A nanobody against KorC

The starting design is a 124-residue nanobody that sits against the bacterial protein KorC through its CDR2 and CDR3 loops. All structures and binding outcomes described here come from computation, not measurement.

Target sequence: MSEANIRLECLRPANDGWEQPTGEEVREALKAAGFTGGQAAKALGLGAKGDRTVRRWIGGDSAIPYAAWALLCDFGNLGQIWKKD

Starting design: DVQLVESGGGLVQPGGSLRLSCAASGFTFSSRIMGWFRQAPGKEREFIGAIGTSGTYAYYAVSEKGRFTISRDNSKNTLYLQMNSLRPEDTAVYYCAADKYVRYSDRASQYRYWGQGTLVTVSS

Predicted complex (target, then binder):
């Protein structure tokens, strides 16, 4: 698959045009990283109940924080989105 | 030292196809996100798309969705642009560019190295 289902606006530095990814875009980033929700929770260091936190992001019940999103993108080889001049 | 050299431009009929190449030297090609831009006479340079270091993911400008495909061969230090269903408005000088950081961007200011361009003319 050569085209990602994640908007370019989600791959920008914080406070430089970054837009909150949707739950579907979080799901796509998990696929890119090869993670289950539980594996993502571990990789992101979310601790106990991290599975539920990831499910809430995917379901749209809560917004994924920028730092978690940026690290997930890096795991998924979607770039190091925090880098800027 | 650093060079990006585009090739494969030329005259093509509307509806036709063309494959551009960009040969890279003087830097670690596989460590850079690579982009394609174009510039028609009298217009600003326009983002076409960018491809990640591994070649697995590419992002395209909305207007180019479905007609253009970016690929890369890291073993040959070469970036490609496959253009299909060409139209007269695709006439432009096409540029390849290497990023400043490992980050996708549609902004020319985020690219460090640039080629000199190859002309594509779409006309009957």
């Amino acid at each position: 698959m050569s085209e990602a289902n994640i908007r370019l606006e989600c791959l920008r530095p914080a406070n430089d045009g970054w837009e909150q990814p949707t739950g579907e875009e979080v799901r796509e980033a998990l696929k890119a990283a090869g993670f289950t929700g539980g594996q993502a929770a571990k990789a992101l260091g979310l601790g106990a109940k991290g599975d539920r936190t990831v499910r809430r992001w995917i379901g749209g019940d809560s917004a994924i924080p920028y730092a978690a999103w940026a690290l997930l993108c890096d795991f998924g080889n979607l770039g190091q989105i925090w880098k800027k001049d | 030292d650093v060079q990006l050299v585009e090739s494969g431009g030329g005259l093509v009929q509307p509806g036709g196809s063309l494959r551009l190449s960009c040969a890279a030297s003087g830097f670690t090609f596989s460590s850079r996100i690579m982009g394609w831009f174009r510039q028609a006479p009298g217009k600003e340079r326009e983002f076409i798309g960018a491809i990640g270091t591994s070649g697995t993911y590419a992002y395209y400008a909305v207007s180019e969705k479905g007609r253009f495909t970016i690929s890369r061969d890291n073993s040959k230090n070469t970036l490609y642009l496959q253009m299909n269903s060409l139209r007269p408005e695709d006439t432009a000088v096409y540029y390849c560019a290497a990023d400043k950081y490992v980050r996708y961007s549609d902004r020319a200011s985020q690219y460090r190295y640039w080629g000199q361009g190859t002309l594509v003319t779409v006309s009957s």

Residues are numbered sequentially along each chain, not by an antibody scheme. In CDR2, Y57 and Y59 lie on a hydrophobic surface formed by KorC's A4, L8, L11 and L78. In CDR3, Y104 shares that surface, residues 100 to 103 run along KorC's C-terminal tail, and D106 and R107 form salt bridges with the target's R12 and D16, respectively. Each trial makes one mutation in the baseline, the best nanobody so far.

The V102→G variant, set against the baseline, is predicted to be an equivalent binder. The binder's V102 hydrogen-bonds to KorC's Q80 backbone to backbone, and glycine keeps that bond, which probably explains the tolerance. A salt bridge from the binder's K100 to the target's D85 disappears at no evident cost.

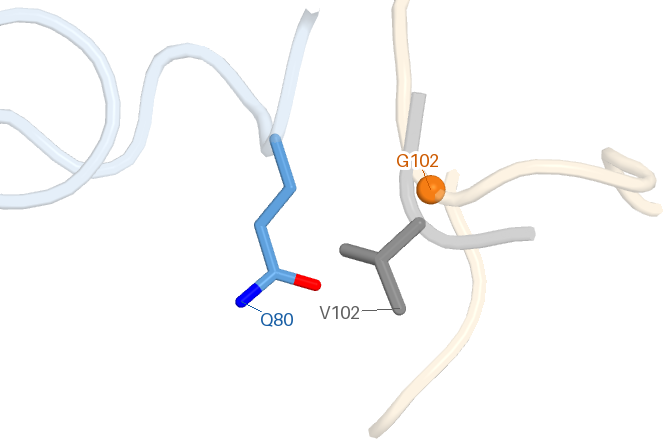
V102→G beside KorC's Q80, with the old side chain gray, the new one orange and target residues blue. Throughout, dashed lines are the polar contacts of just the one model drawn; only those that persist from model to model count as bonds in the text.

The bottom line on R107→K is that predicted binding is essentially unaffected. The arginine pairs with KorC's D16 but also lies near the positive R12, whereas lysine makes no lasting contact. Losing an attraction and a repulsion together may leave the balance unchanged.

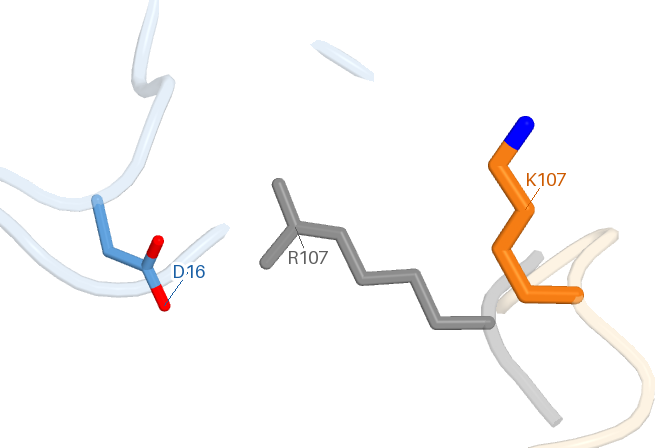
R107→K beside KorC's D16.

The Y101→F variant's affinity is estimated to be close to that of the baseline. Phenylalanine rests against K83, K84 and D85 of the target's tail just as tyrosine does, suggesting that the hydroxyl contributes little.

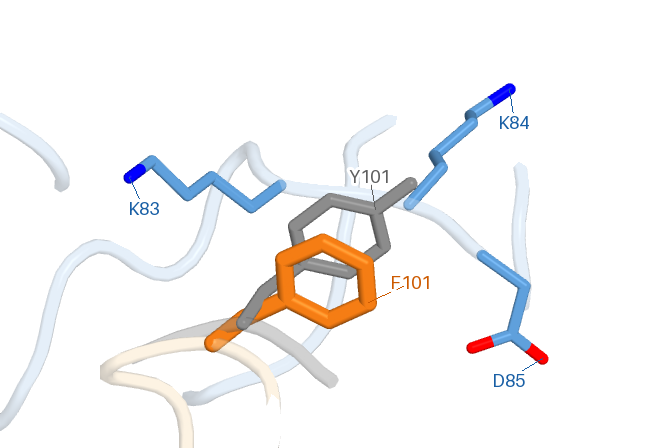
Y101→F with KorC's K83, K84 and D85.

The S109→F variant is predicted to be a weaker binder than the baseline. This CDR3 serine only grazes KorC's D85, and with phenylalanine the complex cannot be placed reliably. A bulky ring may disturb the loop, but the contacts do not establish a cause.

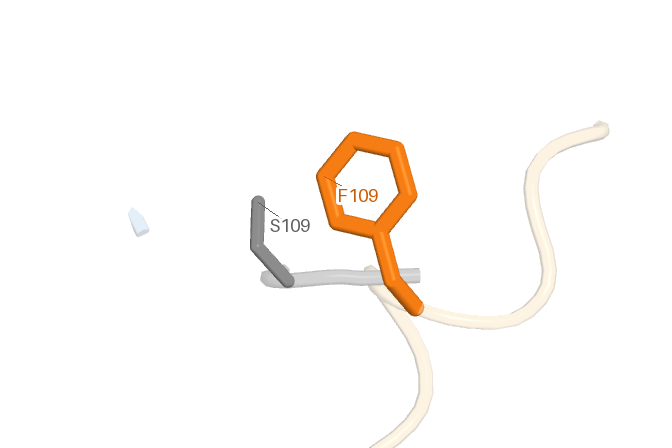
S109→F, with no target residue close enough to be drawn.

For Y104→S, the computed result is poorer binding. The tyrosine lies against KorC's L11 and L78, while the serine variant has no dependable bound arrangement. A small polar side chain is presumably unable to cover these leucines as a ring does.

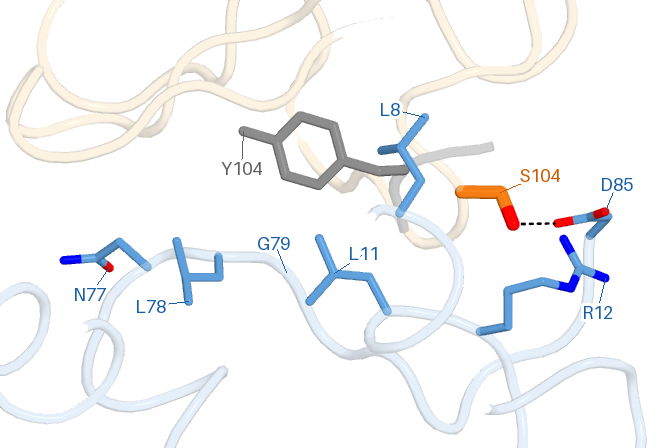
Y104→S with target residues including L8, L11, N77 and L78.

The affinity of the R103→D variant is estimated to be far below the baseline's. The arginine lies along KorC's P13, I81 and K83 and hydrogen-bonds to the backbone of K83. How the variant sits is uncertain, but aspartate lacks arginine's reach and donor groups, and its negative charge may be unwelcome near the target's D85.

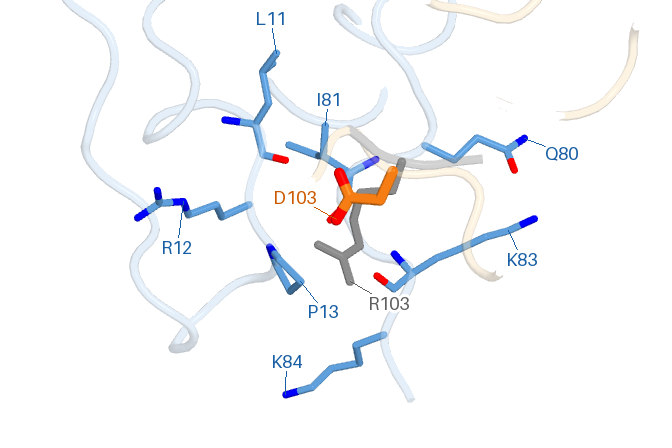
R103→D laid onto the earlier design's pose, near KorC's P13, I81 and K83.

Set against the baseline, the R103→G variant is a far weaker binder in the prediction, again with no clear placement. Glycine adds no negative charge, so losing the arginine appears damaging even without repulsion, although a more flexible loop could also contribute.

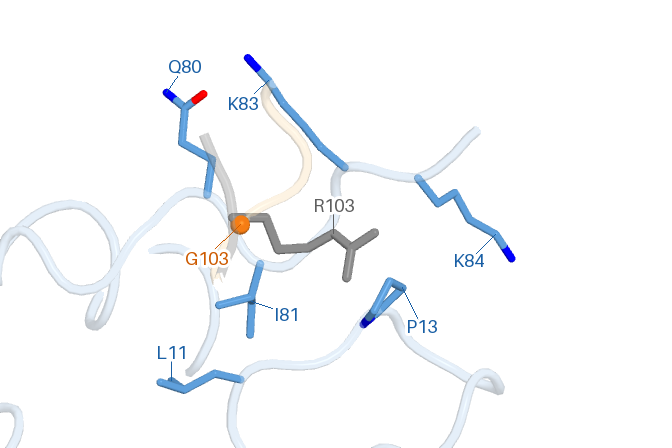
R103→G laid onto the earlier design's pose, near KorC's L11, P13, I81 and K83.

The upshot of Q110→G is much poorer predicted binding. This CDR3 glutamine donates a hydrogen bond to KorC's D85, and the variant's position on the target is unresolved. So large a loss may reflect a change in loop shape as well as the missing amide.

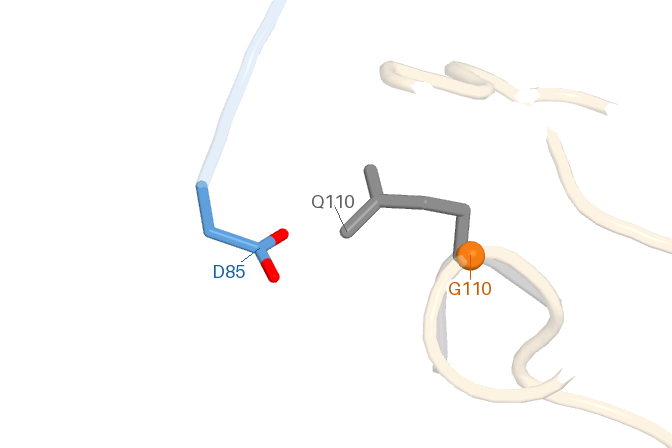
Q110→G laid onto the earlier design's pose, with KorC's D85.

The Y59→Q variant's estimated affinity is lower than that of the baseline. In CDR2, the tyrosine covers KorC's A4 and its leucines L8 and L11. The variant yields no trustworthy arrangement, but a flexible polar amide is plausibly a poor match for this nonpolar patch.

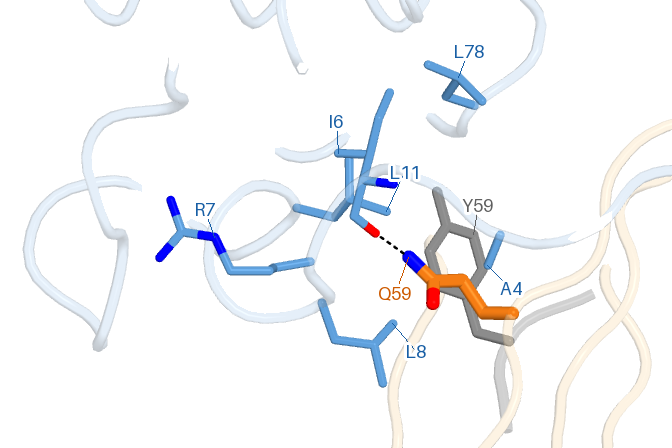
Y59→Q with target residues including A4, L8 and L11.

The Y104→G variant is expected to bind more weakly than the baseline. It removes the side chain that meets KorC's L11 and L78, and its placement is uncertain. Together with the serine result, this points to a need for hydrophobic bulk here. The starting design remains the baseline.

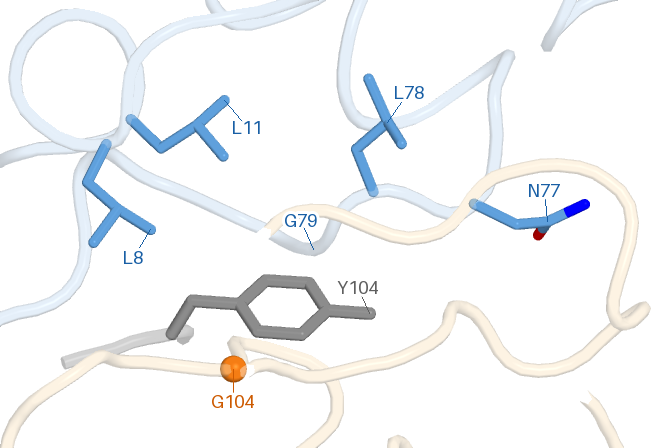
Y104→G with target residues including L8, L11 and L78.

The bottom line on V102→Y is improved predicted binding. Tyrosine keeps the backbone hydrogen bond to KorC's Q80 and adds packing against G79 and Q80, while the binder's Y59 loses touch with the target's L8. A ring lying along the tail may help in this setting, though the tolerance of glycine shows that the position does not demand one. The mutation is carried forward.

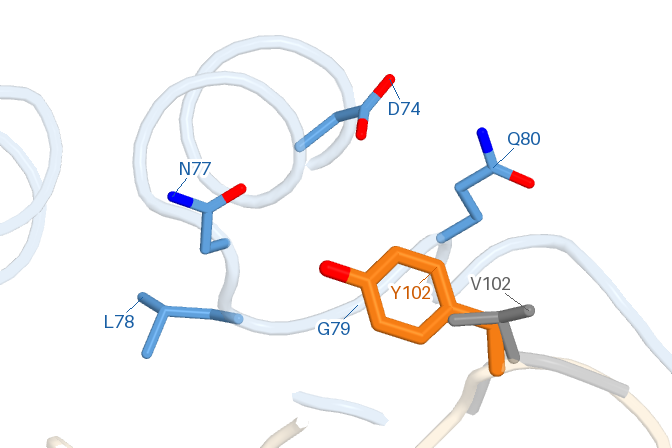
V102→Y with target residues including N77, G79 and Q80.

The Y104→F variant's affinity is estimated to be higher than that of the new baseline. The ring still meets KorC's L11 and L78, and shedding the hydroxyl may suit those nonpolar neighbors. The nanobody also shifts: its T53 and S54 gain hydrogen bonds to the target's N77, while its Y57, Y59 and Y101 lose packing on the target's A32, L11 and K83, respectively. The benefit could be local or come from this repositioning. F104 joins Y102 in the baseline.

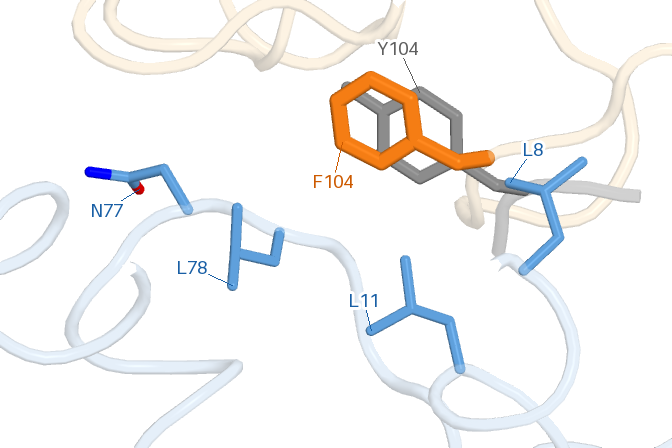
Y104→F with KorC's L8, L11, N77 and L78.

The Y59→M variant, set against this baseline, is predicted to be a far weaker binder. The tyrosine now rests on KorC's N5 and L8, whereas methionine touches L8 and L11. Hydrogen bonds from the binder's S54 to the target's N77 and from its T56 to the target's A32 backbone are lost, although its Q110 regains a bond to KorC's D85. Since glutamine also fares poorly, the rigid ring may help seat CDR2 in a way that hydrophobicity alone cannot.

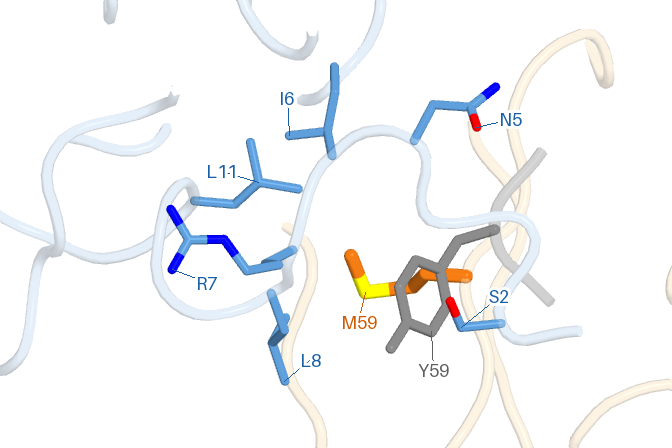
Y59→M with target residues including N5, L8 and L11.

For G52→N, the computed result is much better binding. The CDR2 glycine scarcely reaches KorC's N77; asparagine lies against it and hydrogen-bonds to the backbone of the target's G76, at the end of a helix. A short amide seems well suited to bridging this gap. Nearby, the binder's Y57 trades contact with KorC's E28 for A32, its Y59 gains the target's I6, and its T53 gives up the bond to N77. The baseline now includes N52.

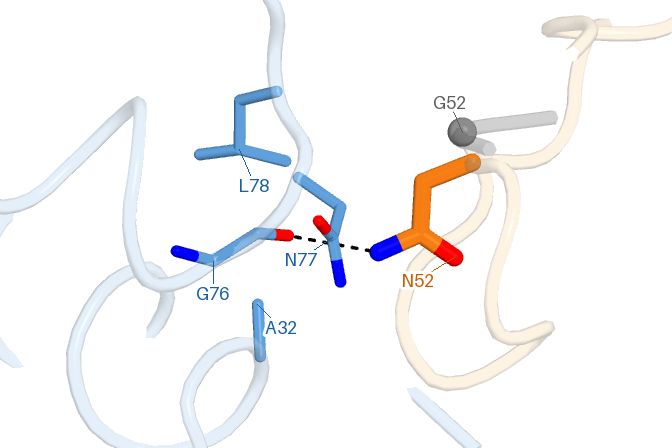
G52→N with KorC's A32, G76, N77 and L78.

The A58→S variant's affinity is estimated to fall below the baseline's. The alanine hydrogen-bonds through its backbone to KorC's S2, while serine only brushes S2 and N5. The polar side chain may alter how this stretch of CDR2 lies, and a new bond from the binder's R103 to the target's L11 backbone evidently does not compensate.

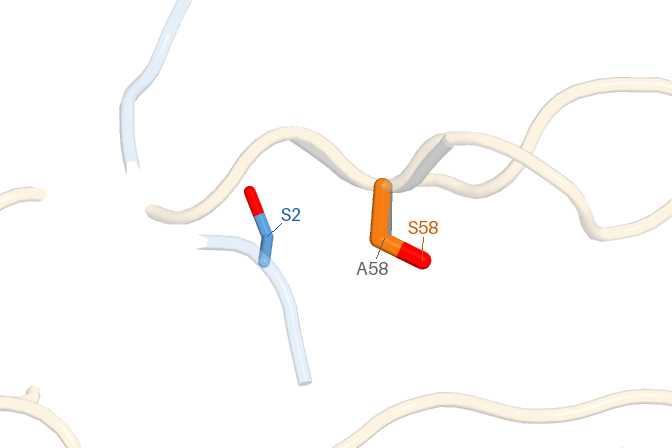
A58→S beside KorC's S2.

The Y102→G variant is predicted to bind about as well as the baseline. Glycine gives up most of the tyrosine's contact with KorC's G79 and Q80, so the contacts do not explain why the earlier gain is not reversed. Perhaps the ring matters less once the binder has N52 and F104. The baseline keeps Y102.

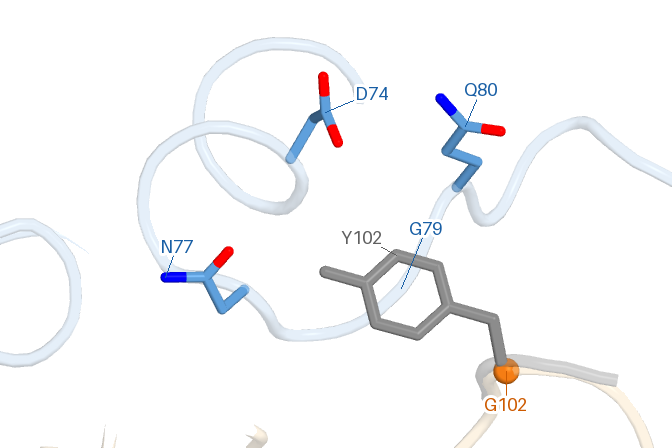
Y102→G with KorC's D74, N77, G79 and Q80.

The upshot of T56→D is much poorer predicted binding. The CDR2 threonine nestles against KorC's helical A32 and hydrogen-bonds to its backbone; aspartate instead makes a backbone bond to the target's S2. The binder's Y57 also loses its hold on KorC's I6, and its N52 switches from the target's G76 backbone to that of N77. A likely reason is that a carboxylate offers neither threonine's hydrogen-bond donor nor its methyl group.

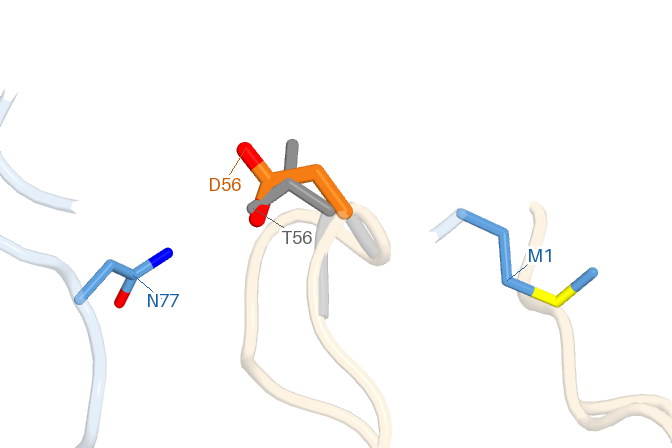
T56→D with the old binder laid onto the new pose, near KorC's M1 and N77.

The Y57→I variant's affinity is estimated to be far lower than that of the baseline. The tyrosine touches KorC's S2, I6, A32 and L78 and hydrogen-bonds to the I6 backbone, whereas isoleucine reaches only A4 and L78. The nanobody shifts, its T56 leaves the target's A32, and its N52 again moves from the target's G76 to N77. A shorter, branched side chain apparently cannot span this site, though the trial does not separate the ring's role from the hydroxyl's.

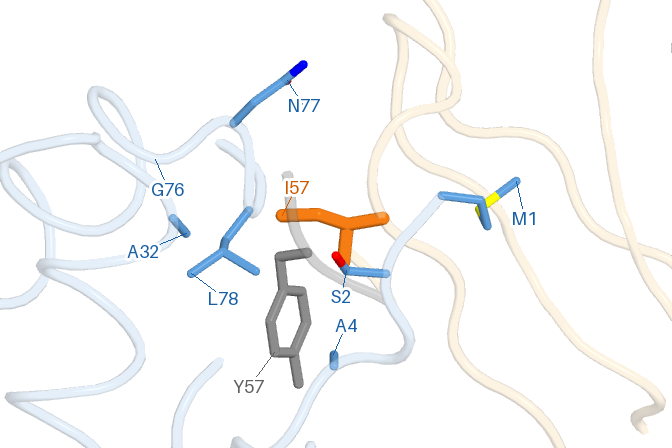
Y57→I with target residues including S2, A4, A32 and L78.

The best design overall is G52→N/V102→Y/Y104→F. It is predicted to bind far better than the starting design, and its interface is modelled with confidence.

Final design: DVQLVESGGGLVQPGGSLRLSCAASGFTFSSRIMGWFRQAPGKEREFIGAINTSGTYAYYAVSEKGRFTISRDNSKNTLYLQMNSLRPEDTAVYYCAADKYYRFSDRASQYRYWGQGTLVTVSS

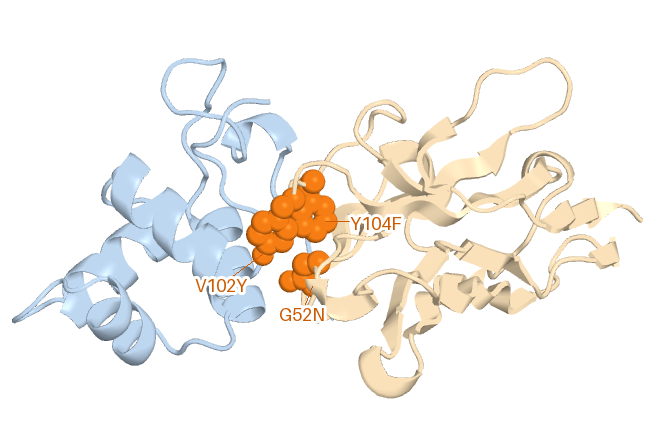
The whole final complex, with KorC pale blue, the nanobody pale orange and the side chains that differ from the start as orange spheres.

The predictions favor a binder that lays aromatic rings across KorC's hydrophobic surface at I6, L8, L11 and L78. Among the residues tried, tyrosine does best at binder positions 57 and 59, and phenylalanine at 104. Around this core, they favor side chains that hydrogen-bond to the target's backbone: asparagine at 52 for KorC's G76, threonine at 56 for its A32, and arginine at 103 for its K83. In the final complex that arginine also forms a salt bridge with the target's D85.

The predictions also favor keeping the binder's A58 and Q110, although the glutamine is not among the final contacts. Position 102 benefits from tyrosine in one setting yet tolerates glycine, and positions 101 and 107 accept conservative changes. The changes they count against are nonaromatic replacements at 57, 59 or 104, aspartate at 56 or 103, glycine at 103 or 110, and a bulky ring at 109.